User: The target is ferrous iron transport protein A from the Terrabacteria group, possibly a single domain of it.

Target sequence: MPSSQITKTTRRIERTHRDKPLSSVHRGEVVQLTHIEAGRRLGQRLAELGLTPGVKIQVLHVNGGPILIGVRGARLALGRGMAEKILVTTLEDADV

Starting antibody Fv: VH: QITLKESGPTLVKPTQTLTLTCTFSGFSLSTGFTAISWIRQPPGKALEWLASISNDGFKRNNPSLKSRLTVTKDTSKNQVVLTMTNMDPVDTATYYCARGVIEWAILRGFGIWGQGTLVTVSS VL: DIQMTQSPSSLSTSVGDRVTITCRASQDIYKFLAWYQQKPGKAPKLLIYAATTLQSGVASRFSGSGSGTDFTFTISSLQPEDVATYFCQQDLLTPWTFGQGTKLEIK

A model of the two together, with the target as the first chain:
């Protein structure tokens, strides 16, 4: 079980480190949604708002209150707790 | 030149289903952050946003009307279609299609409108 | 839903006068506000977006200011062709909502 397990563990760690919560994205950045760490009801509600894997999101405003984003031709306000459950990658790291 | 034009019946009876078509030219729904919206204006009253469809087919409906509205697109025909069920005289309005665009940092509101079509709901 | 309230509902003034119309949002909409001009029988025309940014091709006598909940639209020197109804609109959250309008007339 030697080097192949270490390689897979390293790859998982790198992939996890590349994904970051939407709450940590800076104003003006465009990112791509990778996955949502939420239960079925919350995940379905977010999908109804246009937050599905692969969608591009631009962070519009980051202050002490909710995070404002642009997605699919609309603006959304997200609480920071909810934004922490939405994982994204930068376009530099994305496969597009 | 970018244009939008609404077409469909101008008179419908109560309970009937309204189908309106927005035909557009000078741009494609297949690229960018483009969405087509349907907006109505009862005579002498405020504009009311009804529904939109984005370039990737994602749909948004006004929650006050959501069970009555369907919006679809046909990208090959440069058309967006609104269907609204169970029409009532209070739905009498001018119906517009309009284009909204998000470019990377800026949403620019509804910069391009069709001329509108008046739909009267009466027996 | 975010309600948009305009004041005044109508206004009659003279060519050359400064015109001011206000719009209030029921909650913070930051700068996500647009102003439209609508003439009878015509579609709305976008004048201002992002509260203060003039749309391309729009005369410089039109301006907008404000952020948060209180917004102002100004015509610095009224011209005869400015007779119209003016609307504000929030574009922060769906459903996107419009003010009830301000009819502007010339005495």
């Amino acid at each position: 079980m030697p080097s192949s397990q270490i390689t897979k563990t390293t790859r998982r760690i790198e992939r996890t480190h590349r994904d970051k919560p939407l709450s940590s994205v800076h104003r003006g950045e465009v990112v791509q949604l990778t996955h949502i760490e939420a239960g079925r009801r919350l995940g379905q509600r977010l999908a109804e708002l246009g937050l599905t894997p692969g969608v591009k999101i631009q962070v519009l405003h980051v202050n002490g209150g909710p995070i404002l984003i642009g997605v699919r031709g609309a603006r959304l306000a997200l609480g920071r707790g909810m934004a922490e459950k939405i994982l994204v990658t930068t376009l530099e790291d994305a496969d597009v | 030149q970018i244009t939008l034009k609404e077409s469909g019946p101008t008179l419908v009876k109560p309970t009937q289903t309204l189908t309106l078509t927005c035909t557009f030219s000078g741009f494609s729904l297949s690229t960018g952050f483009t969405a087509i919206s349907w907006i109505r204006q009862p005579p002498g009253k405020a504009l009311e946003w009804l529904a939109s469809i984005s370039n990737d087919g994602f749909k948004r409906n006004n929650p006050s009307l959501k069970s009555r509205l369907t919006v679809t697109k046909d990208t090959s025909k440069n058309q967006v279609v609104l269907t609204m069920t169970n029409m009532d005289p209070v739905d009498t309005a001018t119906y517009y299609c309009a284009r909204g665009v998000i470019e990377w940092a800026i949403l620019r509101g509804f910069g391009i409108w069709g001329q509108g079509t008046l739909v009267t709901v009466s027996s | 839903d975010i309600q948009m309230t305009q004041s005044p509902s109508s206004l009659s003034t003279s060519v050359g006068d400064r015109v001011t119309i206000t719009c209030r949002a029921s909650q913070d909409i930051y700068k996500f506000l647009a102003w439209y001009q609508q003439k009878p029988g015509k579609a709305p025309k976008l004048l201002i977006y992002a509260a203060t940014t003039l749309q391309s091709g729009v005369a410089s006598r039109f301006s907008g200011s404000g952020s948060g909940t209180d917004f102002t639209f100004t015509i610095s020197s009224l011209q005869p062709e400015d007779v119209a109804t003016y609307f504000c609109q929030q574009d922060l959250l769906t459903p996107w909502t419009f003010g009830q309008g301000t009819k502007l007339e010339i005495k």

What site are we looking at?

Expert: The site lies mainly on strands within target Lys56 to Ala77, with nearby loop and helix residues. It mixes hydrophobic side chains with charged ones. The starting antibody has no reliable placement on it. All structures and binding outcomes here are computed, not measured.

HC and LC mark the antibody's heavy and light chains, and numbering is sequential along each chain. Each mutant is made from, and compared with, the baseline: the best design so far.

User: What do HC Ala105Leu and Ile106Asp do?

Expert: Predicted binding is much stronger, and this mutant becomes the baseline. The antibody now has a credible pose, with HC Leu105 in CDR-H3 against target Arg27, while HC Asp106 makes no lasting contact. Neither mutation can be credited alone.

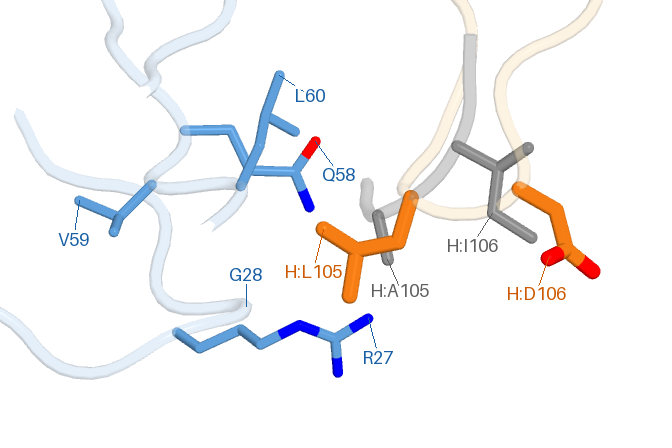
HC Ala105Leu and Ile106Asp near target Arg27, Gln58 and Leu60, with old side chains gray, new ones orange and target residues blue. The close-ups each come from a single predicted structure, whose polar contacts are dashed; only those that persist from model to model count as bonds in the text.

User: What about HC Gly32His, Ala35Ser and Phe58His?

Expert: They make predicted binding much weaker, leaving no reliable pose. In the baseline, HC Phe58 in CDR-H2 rests against target Leu49, Gly50 and Arg72, while the two CDR-H1 residues make little or no contact. The more polar histidine may suit that patch poorly, though its effect is not isolated.

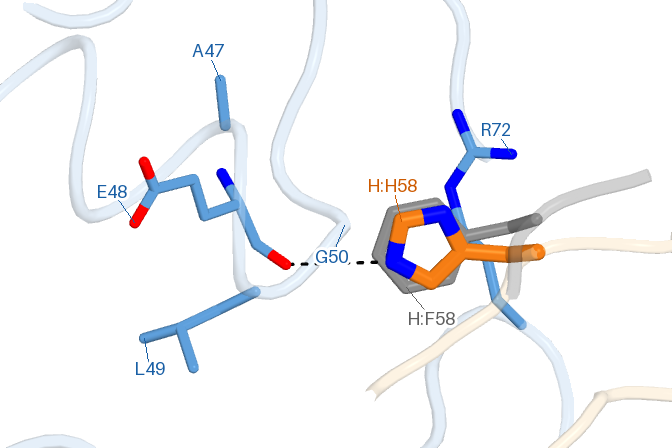
HC Phe58His beside target Leu49, Gly50 and Arg72.

User: And HC Phe58Tyr with Ile102Leu?

Expert: Predicted binding is weaker. HC Tyr58 keeps the ring's contacts and adds hydrogen bonds to the backbone of target Glu48 and Gly50. HC Leu102 keeps target Gly73 but loses Ala74 and Arg75. That loss, or the cost of burying a hydroxyl, may outweigh the gains here and elsewhere.

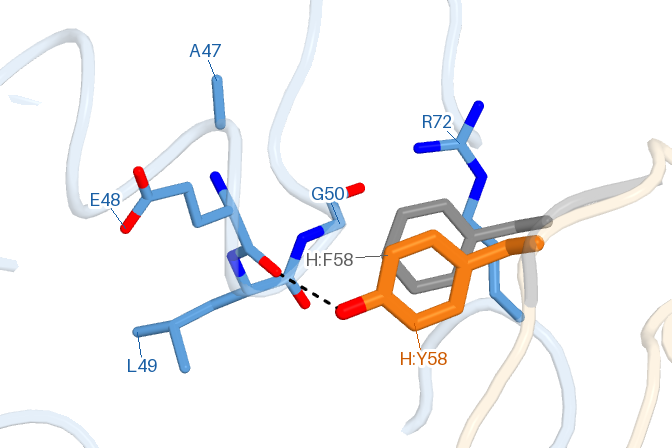
HC Phe58Tyr with target Glu48, Leu49, Gly50 and Arg72.

User: How do LC Phe32Leu and Leu92Thr fare?

Expert: This mutant is predicted to bind more weakly. LC Phe32 in CDR-L1 spans target Leu68 and Arg75, whereas leucine reaches only Leu68. LC Thr92 in CDR-L3 gives up target Leu68, and target Arg75 also loses HC Leu107 and a backbone hydrogen bond with LC Asp91. The smaller side chains probably cover this patch less well.

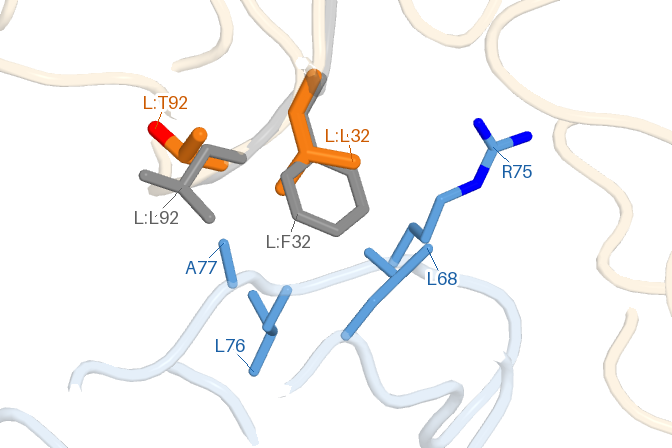
LC Phe32Leu and Leu92Thr near target Leu68, Arg75 and Leu76.

User: What happens with HC Asp56Asn and Arg60Ser?

Expert: Predicted binding is far weaker, with no dependable placement. In the baseline, HC Asp56 forms a salt bridge with target Arg72, and HC Arg60 hydrogen-bonds to the backbone of target Leu49, Val71 and Arg72. Asparagine lacks the charge and serine the reach, so either CDR-H2 change could be responsible.

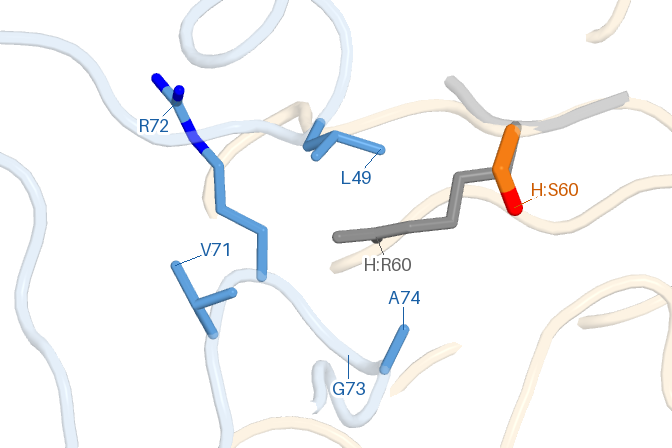
HC Arg60Ser overlaid on the baseline pose, near target Leu49, Val71 and Arg72.

User: And HC Arg60Val with LC Leu92Met?

Expert: Much weaker binding is predicted, and the pose becomes uncertain. Valine's side chain cannot donate arginine's hydrogen bonds to the target backbone. Methionine may also disturb the fit of LC position 92 against target Leu68.

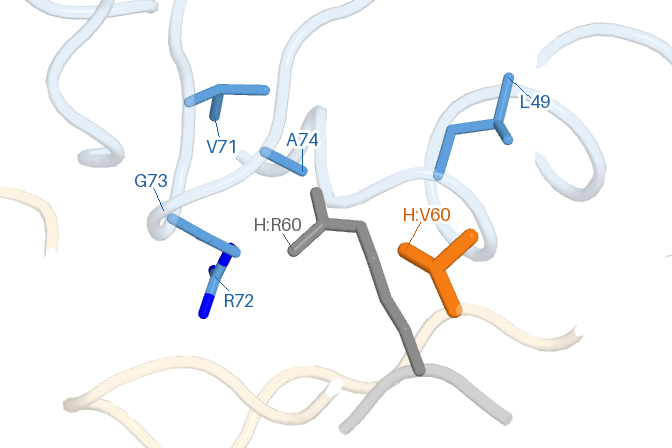
HC Arg60Val beside target Val71, Arg72 and Ala74.

User: What about HC Ile102Gly and Leu105Gly?

Expert: Predicted binding is essentially unchanged, so the baseline stays. HC position 102 loses target Gly73, Ala74 and Arg75, and HC position 105 leaves target Arg27. Target Arg75 also loses HC Leu107 but gains a salt bridge with HC Asp106, which may compensate.

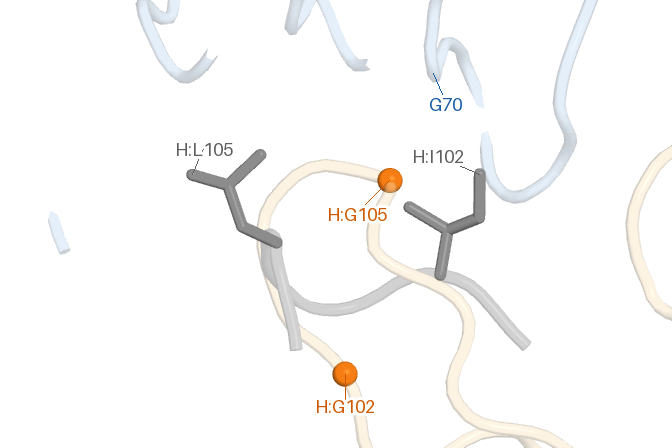
HC Ile102Gly and Leu105Gly near target Gly70.

User: What do HC Phe33Glu and Ser54Ala give?

Expert: Stronger predicted binding, and both are carried forward. HC Phe33 in CDR-H1 lies against target Val30, Lys56 and Gln58, whereas glutamate only grazes Lys56. HC Ala54 touches target Arg72 more lightly than serine. The pose shifts, and HC Ile102 loses target Ala74 and Arg75. These contacts do not explain the gain.

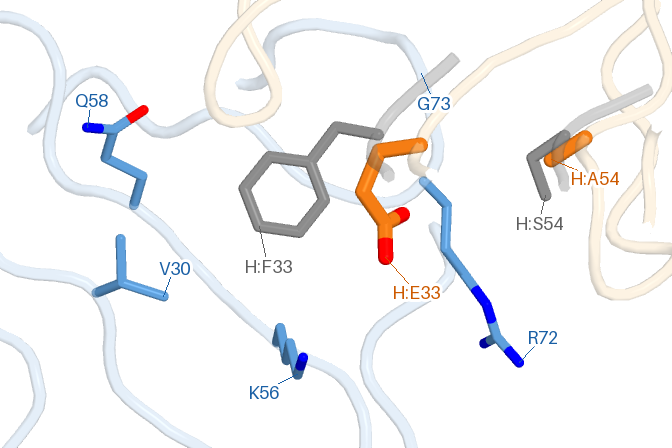
HC Phe33Glu and Ser54Ala with target Val30, Lys56, Gln58 and Arg72.

User: How about HC Arg60Asn and Val101Thr?

Expert: Binding is predicted to be much weaker, with no trustworthy pose. HC Val101 has no stable target contact, which points toward HC Arg60. Asparagine can donate hydrogen bonds, but is probably too short to reach the backbone of target Val71 and Arg72.

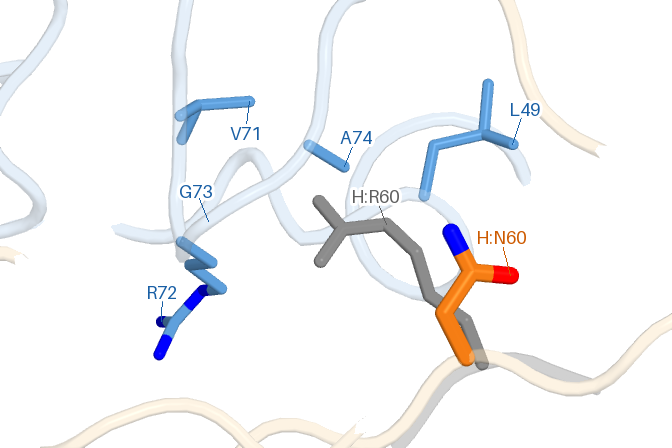
HC Arg60Asn near target Val71, Arg72 and Ala74.

User: And HC Glu33Phe, Thr34Gly and Arg108Phe?

Expert: Predicted binding is stronger, making this the baseline. Where glutamate skims target Lys56, the restored HC Phe33 now sits against target Ile57, Gln58 and Gly70. HC Gly34 and Phe108 brush target Gly73 and Arg75 respectively, replacing residues with no steady contact, while HC Phe58 loses target Glu48. Glycine may let the ring settle differently, and removing an arginine near target Arg75 may ease repulsion, but neither effect is isolated.

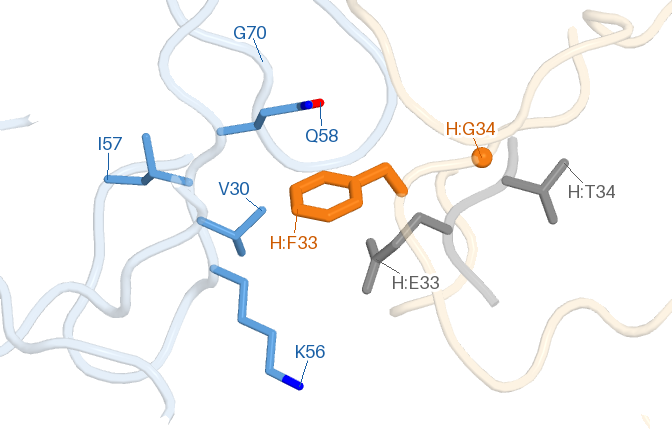
HC Glu33Phe and Thr34Gly beside target Ile57, Gln58 and Gly70.

User: What follows from HC Phe108Gly and LC Leu93Gln?

Expert: The pair weakens predicted binding. HC position 108 only grazes target Arg75 either way. LC Leu93 rests on target Leu76, while glutamine merely brushes target Arg75, so losing a hydrophobic contact is a plausible cause.

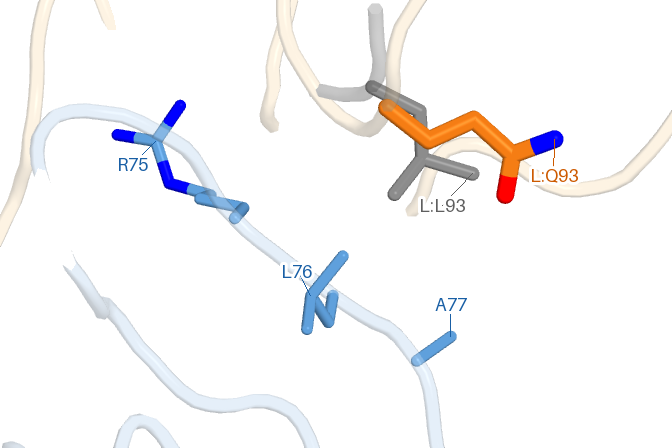
LC Leu93Gln near target Arg75, Leu76 and Ala77.

User: What about HC Ala54Glu with LC Leu92Trp?

Expert: Predicted binding is far weaker, and no convincing pose emerges. In this baseline, HC Ala54 sits against target Arg72 and LC Leu92 against target Leu68. Both replacements are larger, so crowding may outweigh any attraction between glutamate and arginine.

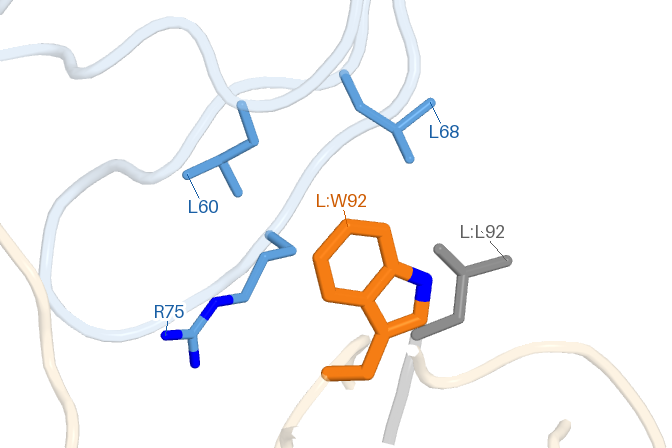
LC Leu92Trp with target Leu60, Leu68 and Arg75.

User: And HC Phe33Ile with Phe58Asn?

Expert: This mutant has much weaker predicted binding and cannot be placed reliably. It removes two aromatic rings, one from target Ile57, Gln58 and Gly70, the other from target Leu49, Gly50 and Arg72. Flat rings may fit well over the backbone that those glycines leave exposed.

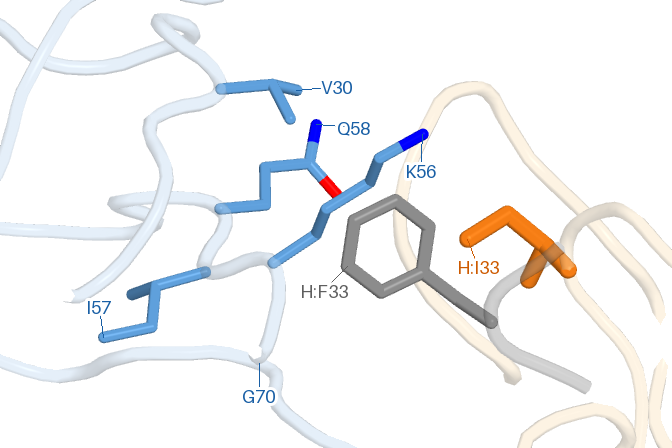
HC Phe33Ile overlaid on the baseline pose, near target Ile57, Gln58 and Gly70.

User: How do HC Phe33Tyr, HC Arg60Ser and LC Asp91Glu fare?

Expert: Predicted binding becomes much weaker, without a settled pose. Serine removes the arginine that bonds to the target backbone, glutamate lengthens the acid paired with target Arg75, and tyrosine adds a hydroxyl to a packed ring. The result matches the other HC Arg60 replacements, though all three could contribute.

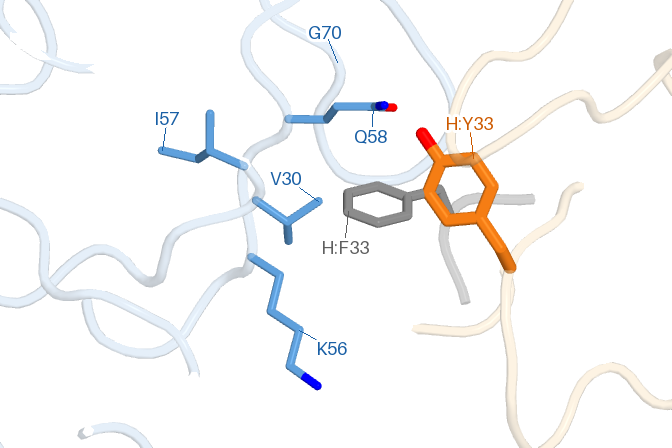
HC Phe33Tyr overlaid on the baseline pose, beside target Ile57, Gln58 and Gly70.

User: What do HC Trp104Val and LC Trp96Ser do?

Expert: Weaker binding is predicted. HC position 104 touches the target only lightly with either side chain. LC Trp96 covers target Ala74, whereas serine makes no lasting contact, so the LC mutation seems the likelier cause.

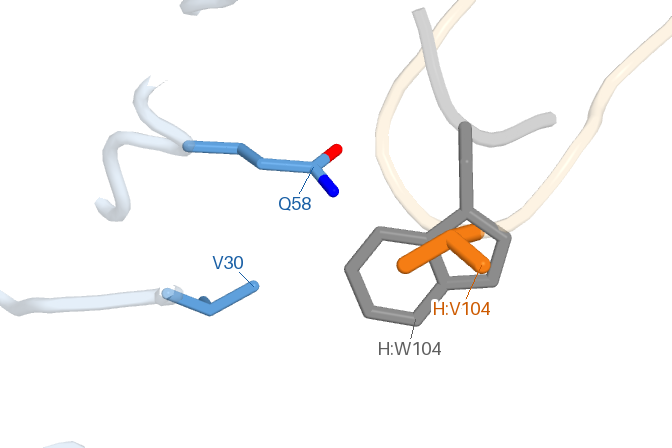
HC Trp104Val near target Val30 and Gln58.

User: And HC Gly34Leu with LC Leu93Lys?

Expert: They leave predicted binding far weaker. HC Leu34 loses glycine's light touch on target Gly73. LC Lys93 gives up target Leu76 and grazes target Arg75, as glutamine does, but brings a like charge. Repulsion there, or reduced flexibility in CDR-H1, may add to the cost.

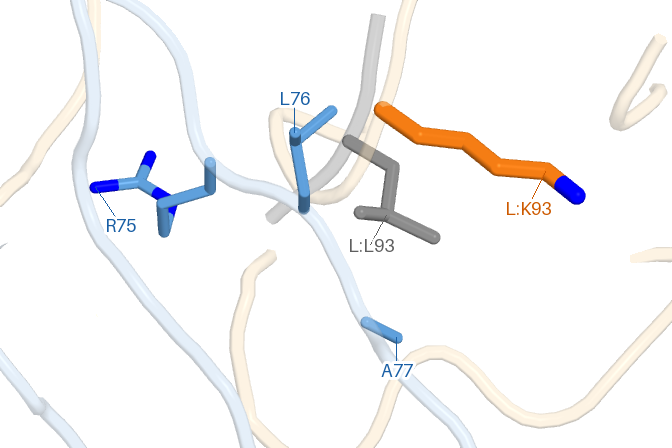
LC Leu93Lys beside target Arg75, Leu76 and Ala77.

User: What about HC Gly34Asn with LC Phe32Asp and Asp91Tyr?

Expert: Predicted binding is much weaker, and the placement is unreliable. The LC mutations remove both the ring against target Leu68 and Arg75 and the acid paired with that arginine. This probably undoes the patch, although replacing HC Gly34 may matter too.

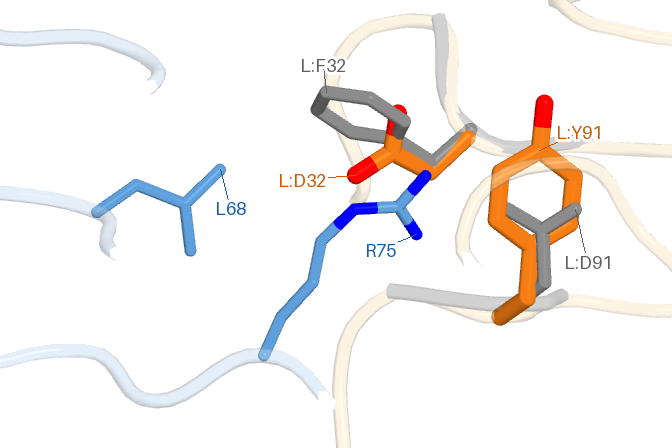
LC Phe32Asp and Asp91Tyr overlaid on the baseline pose, with target Leu68 and Arg75.

User: And HC Arg60Gly, HC Asp106Pro and LC Lys31Thr?

Expert: The prediction is far weaker binding, with no credible pose. Glycine cannot replace the hydrogen bonds from HC Arg60 to target Val71 and Arg72. Proline may reshape CDR-H3, where HC Asp106 now rests on target Leu60. LC Lys31 has no stable contact to lose.

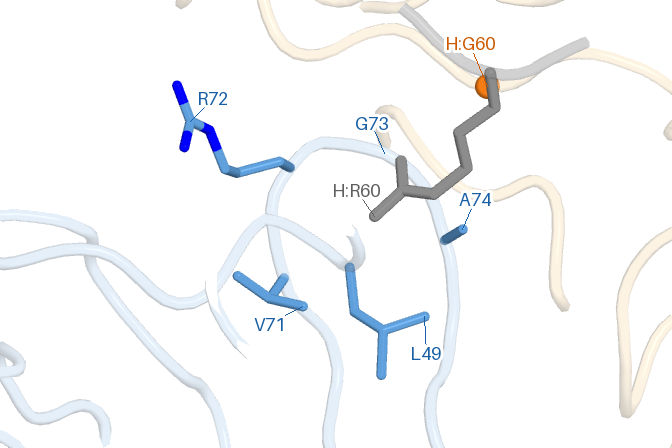
HC Arg60Gly overlaid on the baseline pose, near target Val71, Arg72 and Ala74.

User: Which design is best overall?

Expert: The one carrying HC Thr34Gly, Ser54Ala, Ala105Leu, Ile106Asp and Arg108Phe, with HC Phe33 restored and the LC unchanged. Its predicted binding is much stronger than the starting antibody's, and confidence in its modelled interface is moderate.

Its sequence: VH: QITLKESGPTLVKPTQTLTLTCTFSGFSLSTGFGAISWIRQPPGKALEWLASIANDGFKRNNPSLKSRLTVTKDTSKNQVVLTMTNMDPVDTATYYCARGVIEWLDLFGFGIWGQGTLVTVSS VL: DIQMTQSPSSLSTSVGDRVTITCRASQDIYKFLAWYQQKPGKAPKLLIYAATTLQSGVASRFSGSGSGTDFTFTISSLQPEDVATYFCQQDLLTPWTFGQGTKLEIK

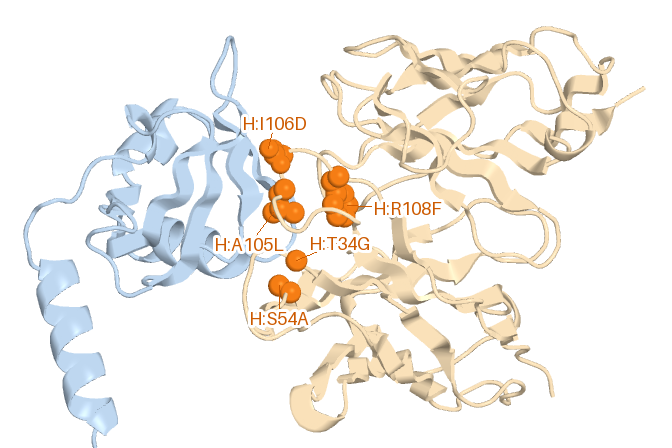
The whole final complex, with the target pale blue, the antibody pale orange and side chains that differ from the start as orange spheres.

User: What does this target want from a binder?

Expert: The predictions favor an aspartate and an aromatic ring at each of two target arginines: HC Asp56 and Phe58 at target Arg72, and LC Asp91 and Phe32 at target Arg75. They also favor a long hydrogen-bond donor, HC Arg60, reaching the backbone of target Val71 and Arg72.

Around these, they favor hydrophobic packing: HC Phe33 on target Ile57, Gln58 and Gly70, and LC Leu92, Leu93 and Trp96 on target Leu68, Leu76 and Ala74 respectively. Small residues appear to suit HC positions 34 and 54, while HC positions 102 and 105 can tolerate losing their side chains together.

The predictions argue against replacing HC Arg60, removing the paired acids, or putting polar or oversized residues at the hydrophobic contacts. Because every mutant combines mutations, these preferences for single positions remain inferences.